# A minibinder against a sterol-binding domain protein from Ahrensiaceae

The binder covered a largely helical surface of a sterol-binding domain-containing protein from Ahrensiaceae, where phenylalanines and isoleucines lie among polar and positively charged residues. The structures described here were predicted by computer, and every outcome was calculated from their interfaces rather than measured.

Target sequence: MSQTRPADPTVRQIIAAMPERFNAEVAGPLKAIIQFRLDGEQGGEWYADIADGKCALIEGRRDDASITLKMAAATYVDMVMGRITGQNAFFTRKLTYKGDISLAIRLHKLFRPPEAAELEASA

Starting binder, 66 residues: SPKQRKLKALAKLIKKLMAQLKKKAGAGNKEVNEILARVRAFAKKHPNSIEALEFAVQLLKDEIAQ

Folding the sequences together gives this model.
Amino acid sequence: MSQTRPADPTVRQIIAAMPERFNAEVAGPLKAIIQFRLDGEQGGEWYADIADGKCALIEGRRDDASITLKMAAATYVDMVMGRITGQNAFFTRKLTYKGDISLAIRLHKLFRPPEAAELEASA
Amino acid sequence: SPKQRKLKALAKLIKKLMAQLKKKAGAGNKEVNEILARVRAFAKKHPNSIEALEFAVQLLKDEIAQ
């Protein structure tokens, strides 16, 4: 079972920083709901509502998600911290998806890695 | 068509990189063999998606570089 490290940011800190990390120019006219389902400690459900060059992160679940990503919360933290790539997480079954795979693949372009200041401000 | 040529090139590259990774890792590397099986299934599932095939290529390149 994968666990977060004591010095890692929490899932909530990372999620809160996602709108600041959003790249509106890469997104262009994209309109999509990206559902995250994180299992285990610090887990939960959040979705990214992308429209009009803006991204909102809302706690909850949407029936109309363009893609749903499911993984352990610890895997999510490891990916954000650069310990594991999205490709590796997917091909080792740590991350699964349902829906439009092209959105999942584009996530690394839509959201840049967080900076320490962004995680502290969001805490 | 340009799209069809790129898809063919990516499929060929995936086969080449899979062979390289298998040779580097050795026939008995269970973890690598499982990754290769999943890459194969994924490429078969998305044969007409440039993005999906590039995603698989990037995984294979990263694993070979390790």
């Amino acid at each position: 079972m994968s666990q977060t490290r004591p010095a890692d940011p929490t899932v909530r800190q990372i999620i809160a920083a996602m709108p600041e990390r959003f790249n509106a120019e890469v997104a262009g006219p994209l309109k999509a709901i990206i559902q995250f389902r994180l299992d285990g400690e610090q887990g939960g459900e959040w979705y990214a509502d992308i429209a009009d060059g803006k991204c909102a992160l809302i706690e909850g679940r949407r029936d109309d998600a363009s893609i749903t990503l499911k993984m352990a919360a610890a895997t999510y933290v490891d990916m954000v911290m650069g310990r594991i790539t999205g490709q590796n997480a997917f091909f080792t079954r740590k991350l699964t998806y349902k829906g439009d795979i092209s959105l999942a693949i584009r996530l690394h372009k839509l959201f840049r890695p967080p900076e320490a200041a962004e995680l502290e401000a969001s805490a | 068509s340009p799209k069809q040529r790129k898809l063919k090139a990516l499929a060929k590259l995936i086969k080449k990189l899979m062979a390289q990774l298998k040779k580097k890792a050795g026939a008995g590397n269970k973890e690598v063999n499982e990754i290769l099986a999943r890459v194969r299934a994924f490429a078969k599932k998305h044969p007409n998606s440039i993005e999906a095939l590039e995603f698989a290529v990037q995984l294979l390149k990263d694993e070979i570089a390790q």

At the start, the binder's second helix set Ile35 against target Thr92, Val39 against Phe91, and Phe42 against Phe90, Phe91 and Ile101. Binder Arg38 and His46 made hydrogen bonds to the target's Phe90 backbone and Tyr97, respectively. From the third helix, Glu51, Phe55, Gln58 and Leu59 covered a patch running from target Ile105 to Gln87, and Glu63 hydrogen-bonded to target Asn88.

Each mutant was made from and compared with the template, meaning the best design up to that point. Mutations always refer to the binder.

## 1. F42N

With F42N, the modelled interface deteriorated sharply. Phe42, in the second helix, had rested against target Phe90, Phe91 and Ile101, whereas the asparagine mutant could not be placed on the target with confidence. A small polar amide is probably a poor substitute for a ring among these nonpolar side chains.

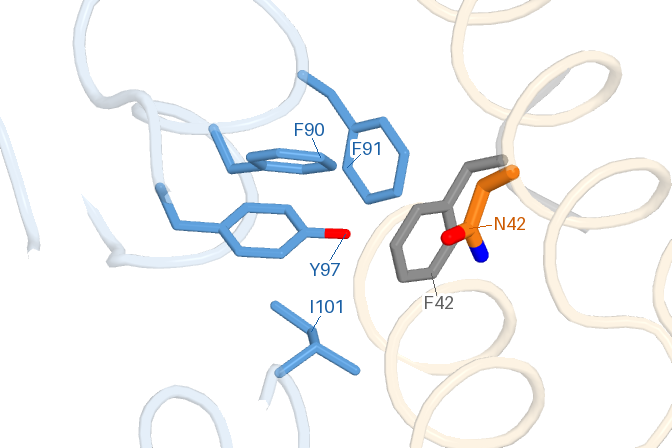
F42N laid onto the template's pose near target Phe90, Phe91, Tyr97 and Ile101, with the old side chain gray, the new one orange and target residues blue. Dashes in these pictures mark polar contacts in a single prediction; the text goes by what most predictions agree on, which may be fewer bonds.

## 2. E34A and P47K

E34A and P47K together raised predicted affinity, and this mutant became the template. Neither position 34, in the second helix, nor position 47, in a loop, touched the target consistently before or after. The pair made the binder more positive and removed a rigid proline, but the contacts do not explain the gain.

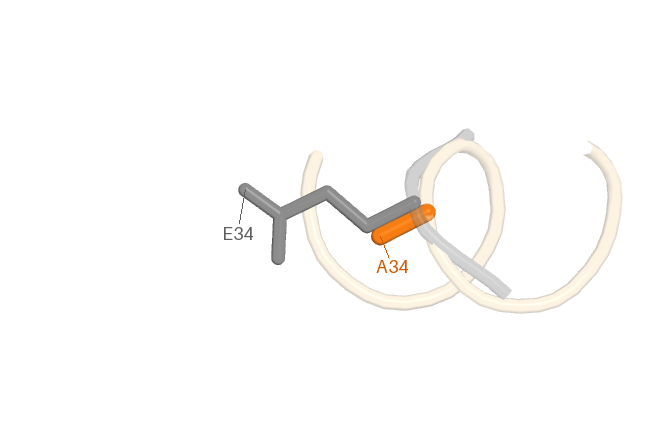
E34A, with no target residue near enough to be drawn.

## 3. F42D

Predicted affinity was far lower with F42D. The template's ring lay against target Phe90 and Phe91, and with aspartate no reliable binding arrangement emerged. As with asparagine, the loss of a broad nonpolar surface is the likely cause, perhaps compounded by the cost of burying a charge.

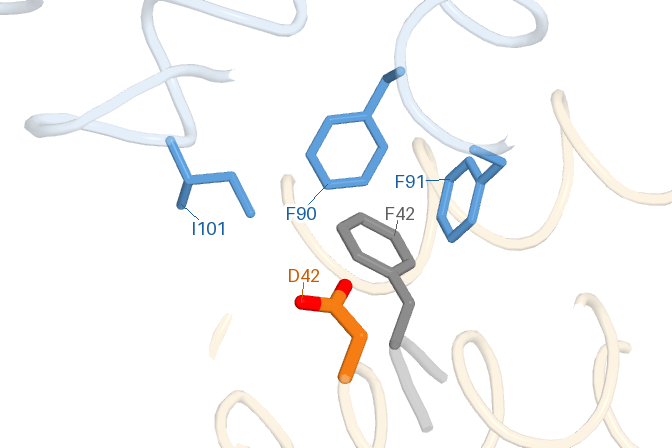
F42D beside target Phe90, Phe91 and Ile101.

## 4. E63W

E63W left the modelled interface essentially unchanged, and the template was kept. Near the end of the third helix, glutamate's hydrogen bond to target Asn88 gave way to a tryptophan that only grazed Asn88 and Thr92. Binder Ile35 also gained contact with target Phe91. Either the hydrogen bond was worth little or the new contacts offset its loss.

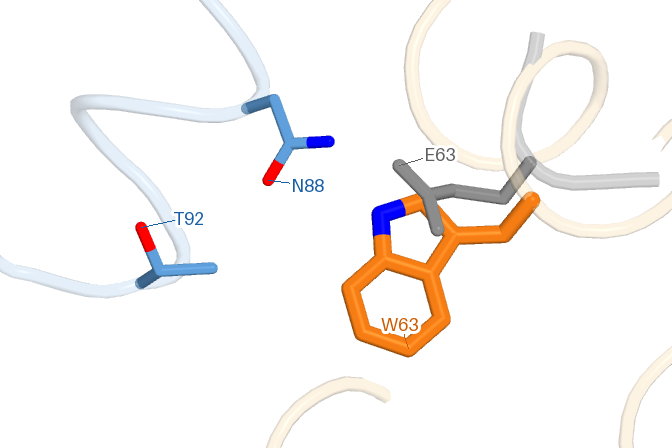
E63W beside target Asn88 and Thr92.

## 5. I35L and F42L

Combining I35L with F42L made the modelled interface much worse. In the template, Ile35 met target Thr92 and Phe42 met Phe90 and Phe91; the mutant's position on the target was uncertain. Both mutations kept nonpolar character, which suggests that shape mattered too, although their effects could not be separated.

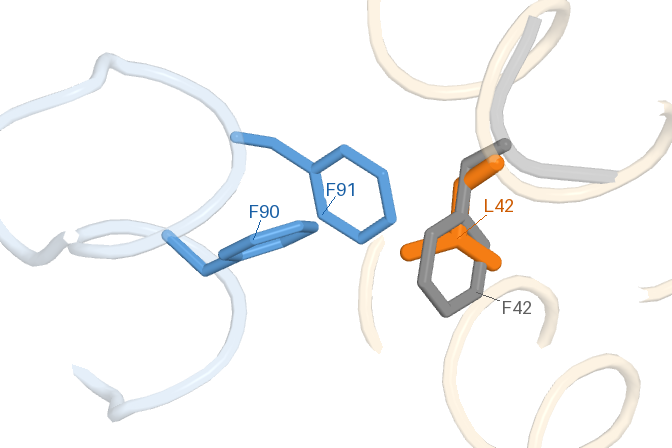
F42L laid onto the template's pose, next to target Phe90 and Phe91.

## 6. F55L

F55L lowered predicted affinity greatly. From the third helix, Phe55 had reached target Gln87, Phe90, Phe91 and Ile105. Leucine kept the other contacts but lost Phe90, and binder Gln58 came away from target Gln87. New hydrogen bonds, from binder Glu51 to target Ser102 and binder Asp62 to target Gln87, did not compensate. The site appeared to need the reach and flat face of the ring.

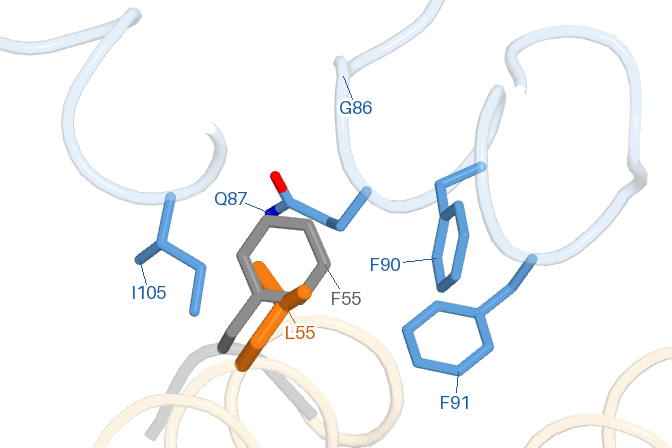
F55L among target Gly86, Gln87, Phe90, Phe91 and Ile105.

## 7. E51M and E63D

The modelled interface deteriorated badly under E51M and E63D. Glu51, in the third helix, had lain against target Ile105 and Arg106; methionine kept both and added Ser102, while binder His46 picked up target Ile101. The shorter Asp63 lost the hydrogen bond to target Asn88. Since E63W had given up that bond without net harm, removing the negative charge beside Arg106 is a plausible cause, though an unproven one.

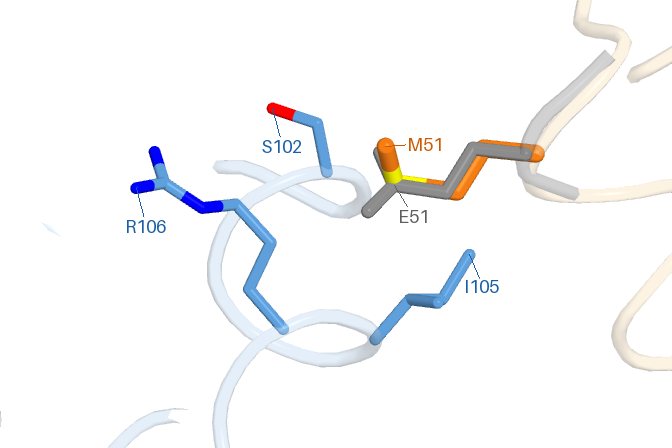
E51M beside target Ser102, Ile105 and Arg106.

## 8. F55L and E63K

F55L paired with E63K gave far lower predicted affinity. Leu55 again missed target Phe90, and Lys63 merely brushed Asn88. Binder Arg38 lost its hydrogen bond to the backbone of target Phe91, though it gained contact with Phe90, and binder His46 met target Ile101. F55L alone had been costly enough to account for the result, so the lysine's effect remained unclear.

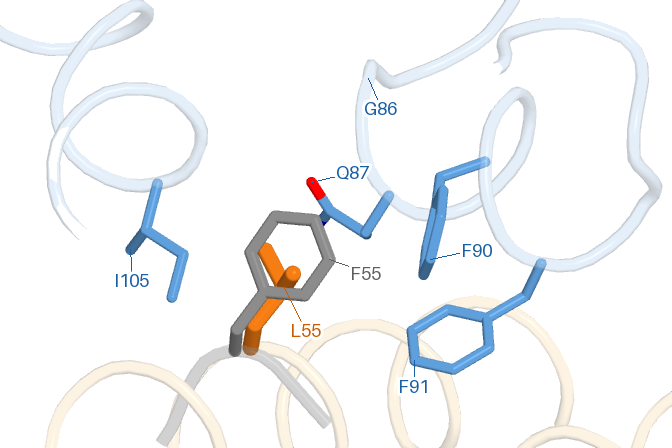
F55L in the double mutant, with target Gly86, Gln87, Phe90, Phe91 and Ile105.

## 9. F55S and L59T

A steep deterioration of the modelled interface followed F55S and L59T. Phe55 and Leu59, a helical turn apart, had jointly covered target Gln87, Asn88, Phe90, Phe91 and Ile105. With small hydroxyl-bearing residues in their place, no dependable complex was predicted, presumably because too little nonpolar surface remained to meet the target's rings.

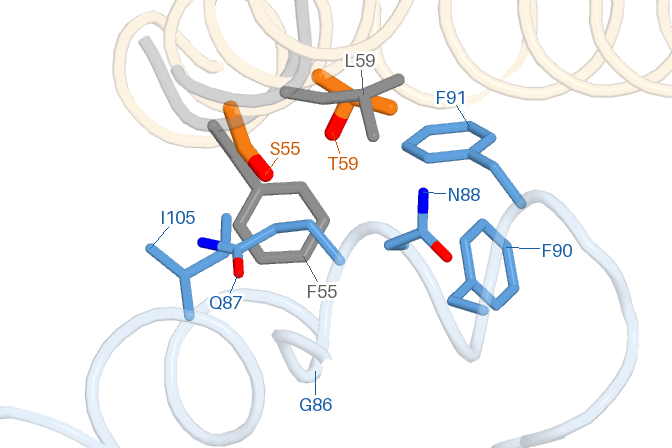
F55S and L59T facing target Gln87, Asn88, Phe90, Phe91 and Ile105.

## 10. A37G

A37G improved the modelled interface and was carried into the template. Position 37, in the second helix, had no lasting contact with the target as either residue, but binder His46 now lay against target Ile101. Glycine usually destabilizes a helix, yet its flexibility may have let this one settle differently; the contacts offer no firm explanation.

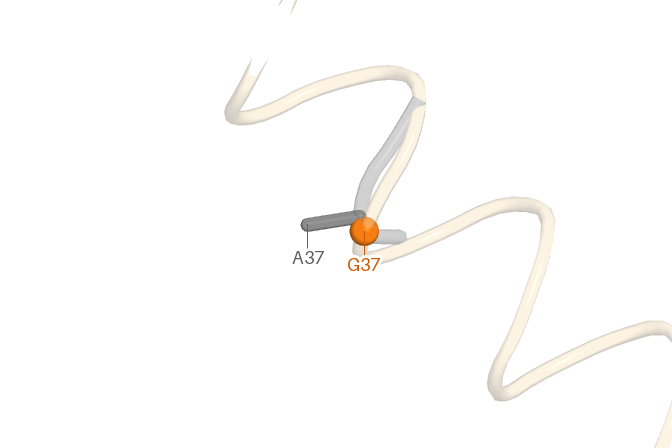
A37G, with no target residue within drawing range.

## 11. L21R, H46E and L59F

Predicted affinity was higher with L21R, H46E and L59F, and all were carried forward. Position 21, in the first helix, stayed clear of the target. Glu46 only skimmed target Ile101, which histidine had pressed against, while binder Arg38 lost its packing against target Phe91 and binder Phe42 lost Ile101. Phe59 kept leucine's partners, target Gln87, Asn88 and Phe91. Its larger ring may have covered them better, but no mutant isolated that effect.

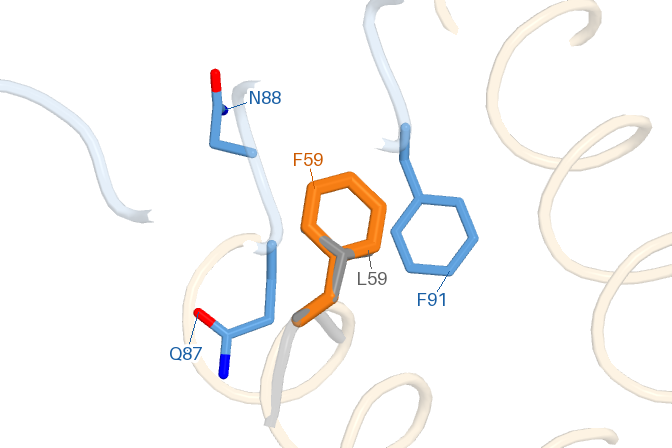
L59F against target Gln87, Asn88 and Phe91.

## 12. V39W, F55Q and F59W

V39W, F55Q and F59W sent predicted affinity far down. Val39, Phe55 and Phe59 had all touched target Phe91, and the mutant had no well-defined placement. The bulky tryptophans may have crowded that ring, while glutamine took away the aromatic side chain that leucine had already failed to replace.

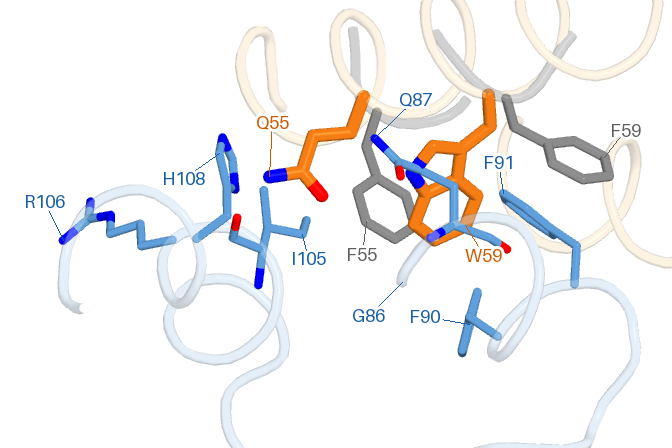
F55Q and F59W laid onto the template's pose, near target Gln87, Phe90, Phe91, Ile105 and Arg106.

## 13. V39M and F42I

With V39M and F42I, the modelled interface was much poorer. Val39 had met target Phe91, and Phe42 both Phe90 and Phe91, but the prediction for the mutant was too uncertain to assign contacts. This agreed with the earlier losses whenever position 42 lacked its ring, though the longer methionine may also have contributed.

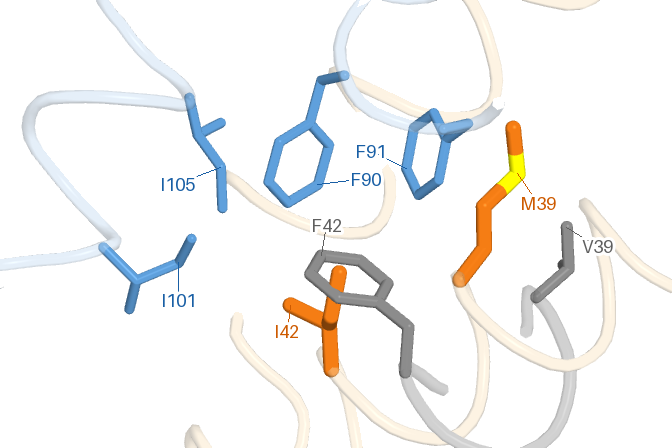
F42I and V39M near target Phe90, Phe91, Ile101 and Ile105.

## 14. R38Y, A52L and A56H

R38Y, A52L and A56H produced a large drop in predicted affinity. Tyr38 lay against target Phe90, Phe91 and Arg93, removing the closeness of like charges between binder Arg38 and target Arg93, but also the hydrogen bond to the Phe91 backbone. In the third helix, where the alanines had scarcely reached the target, Leu52 met Ile101 and Ile105, and His56 met Phe91. The lost bond, crowding or both may have outweighed these added contacts.

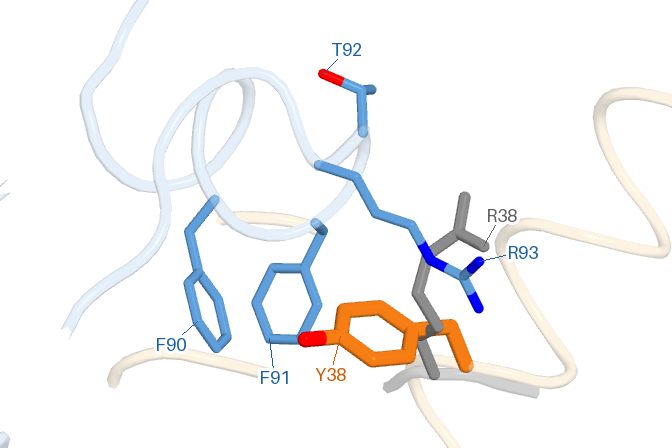
R38Y beside target Phe90, Phe91, Thr92 and Arg93.

## 15. V39I

The modelled interface deteriorated with V39I. Isoleucine touched target Phe91 just as valine had, and binder Ala56 gained contact with the same ring. No contact was lost to explain the decline, but the extra carbon may have nudged Phe91 within an already snug space.

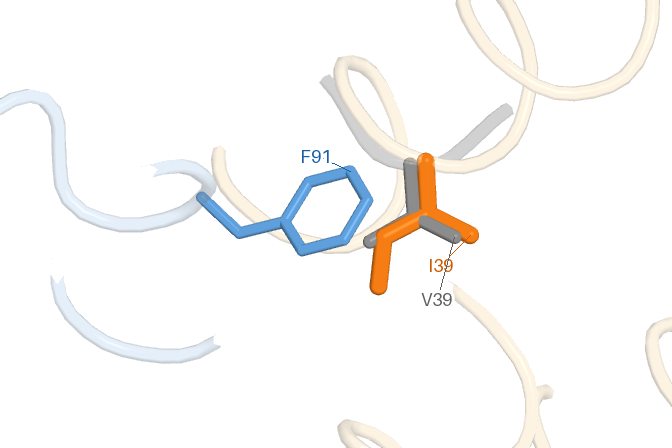
V39I against target Phe91.

## 16. R38K, E51K and E63R

Predicted affinity fell a long way with R38K, E51K and E63R. Lys38 lay against target Phe90, Phe91 and Arg93, keeping the like charge near Arg93 but losing arginine's backbone hydrogen bond. Lys51 gave up the template's salt bridge with target Arg106 and hardly reached Ile105, and Arg63 lost contact with target Asn88. Charge reversal beside Arg106 was probably unfavorable, but its share of the loss is unknown.

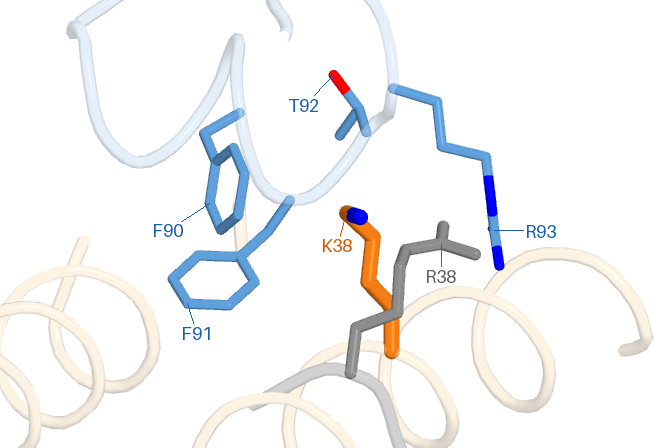
R38K beside target Phe90, Phe91, Thr92 and Arg93.

## The final design and what the target favors

The best design was mutant 11, carrying L21R, E34A, A37G, H46E, P47K and L59F. Its interface was modelled with confidence, and its predicted affinity was far higher than that of the starting binder.

Final sequence: SPKQRKLKALAKLIKKLMAQRKKKAGAGNKEVNAILGRVRAFAKKEKNSIEALEFAVQFLKDEIAQ

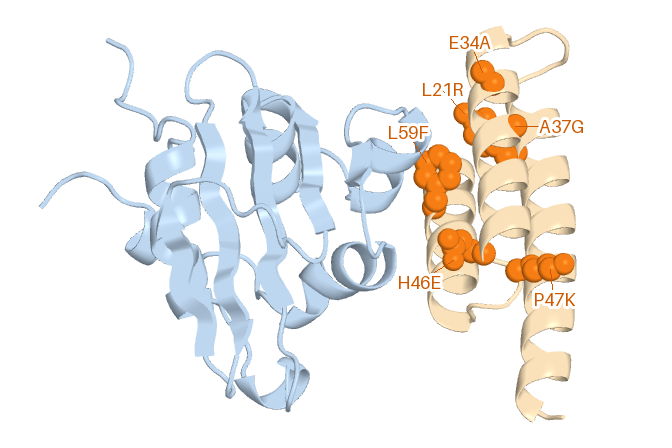
The whole final complex, with the target pale blue, the binder pale orange and side chains that differ from the start as orange spheres.

The predictions favor a closely fitted nonpolar cluster around target Phe90 and Phe91. Binder positions 42 and 55 carry it, and phenylalanine was preferred at both, with single mutations supporting each. Valine at 39 fared better than isoleucine against Phe91. Phenylalanine at 59 appears to suit Gln87, Asn88 and Phe91, although it arrived with other mutations.

At the rim, the models favor binder Arg38 bonded to the target's Phe91 backbone and binder Glu51 paired with target Arg106, on the weaker evidence of combined mutations. Binder Gln58 lay against target Gln87 but was never varied, and position 63 accepted tryptophan in place of its bond to Asn88. Positions away from the interface are worth exploring, since mutations there brought predicted gains.

The predictions argue against polar or aliphatic replacements at 42 and 55, extra bulk at 39 and, more tentatively, larger residues at 52 and 56 or a positive charge facing target Arg106.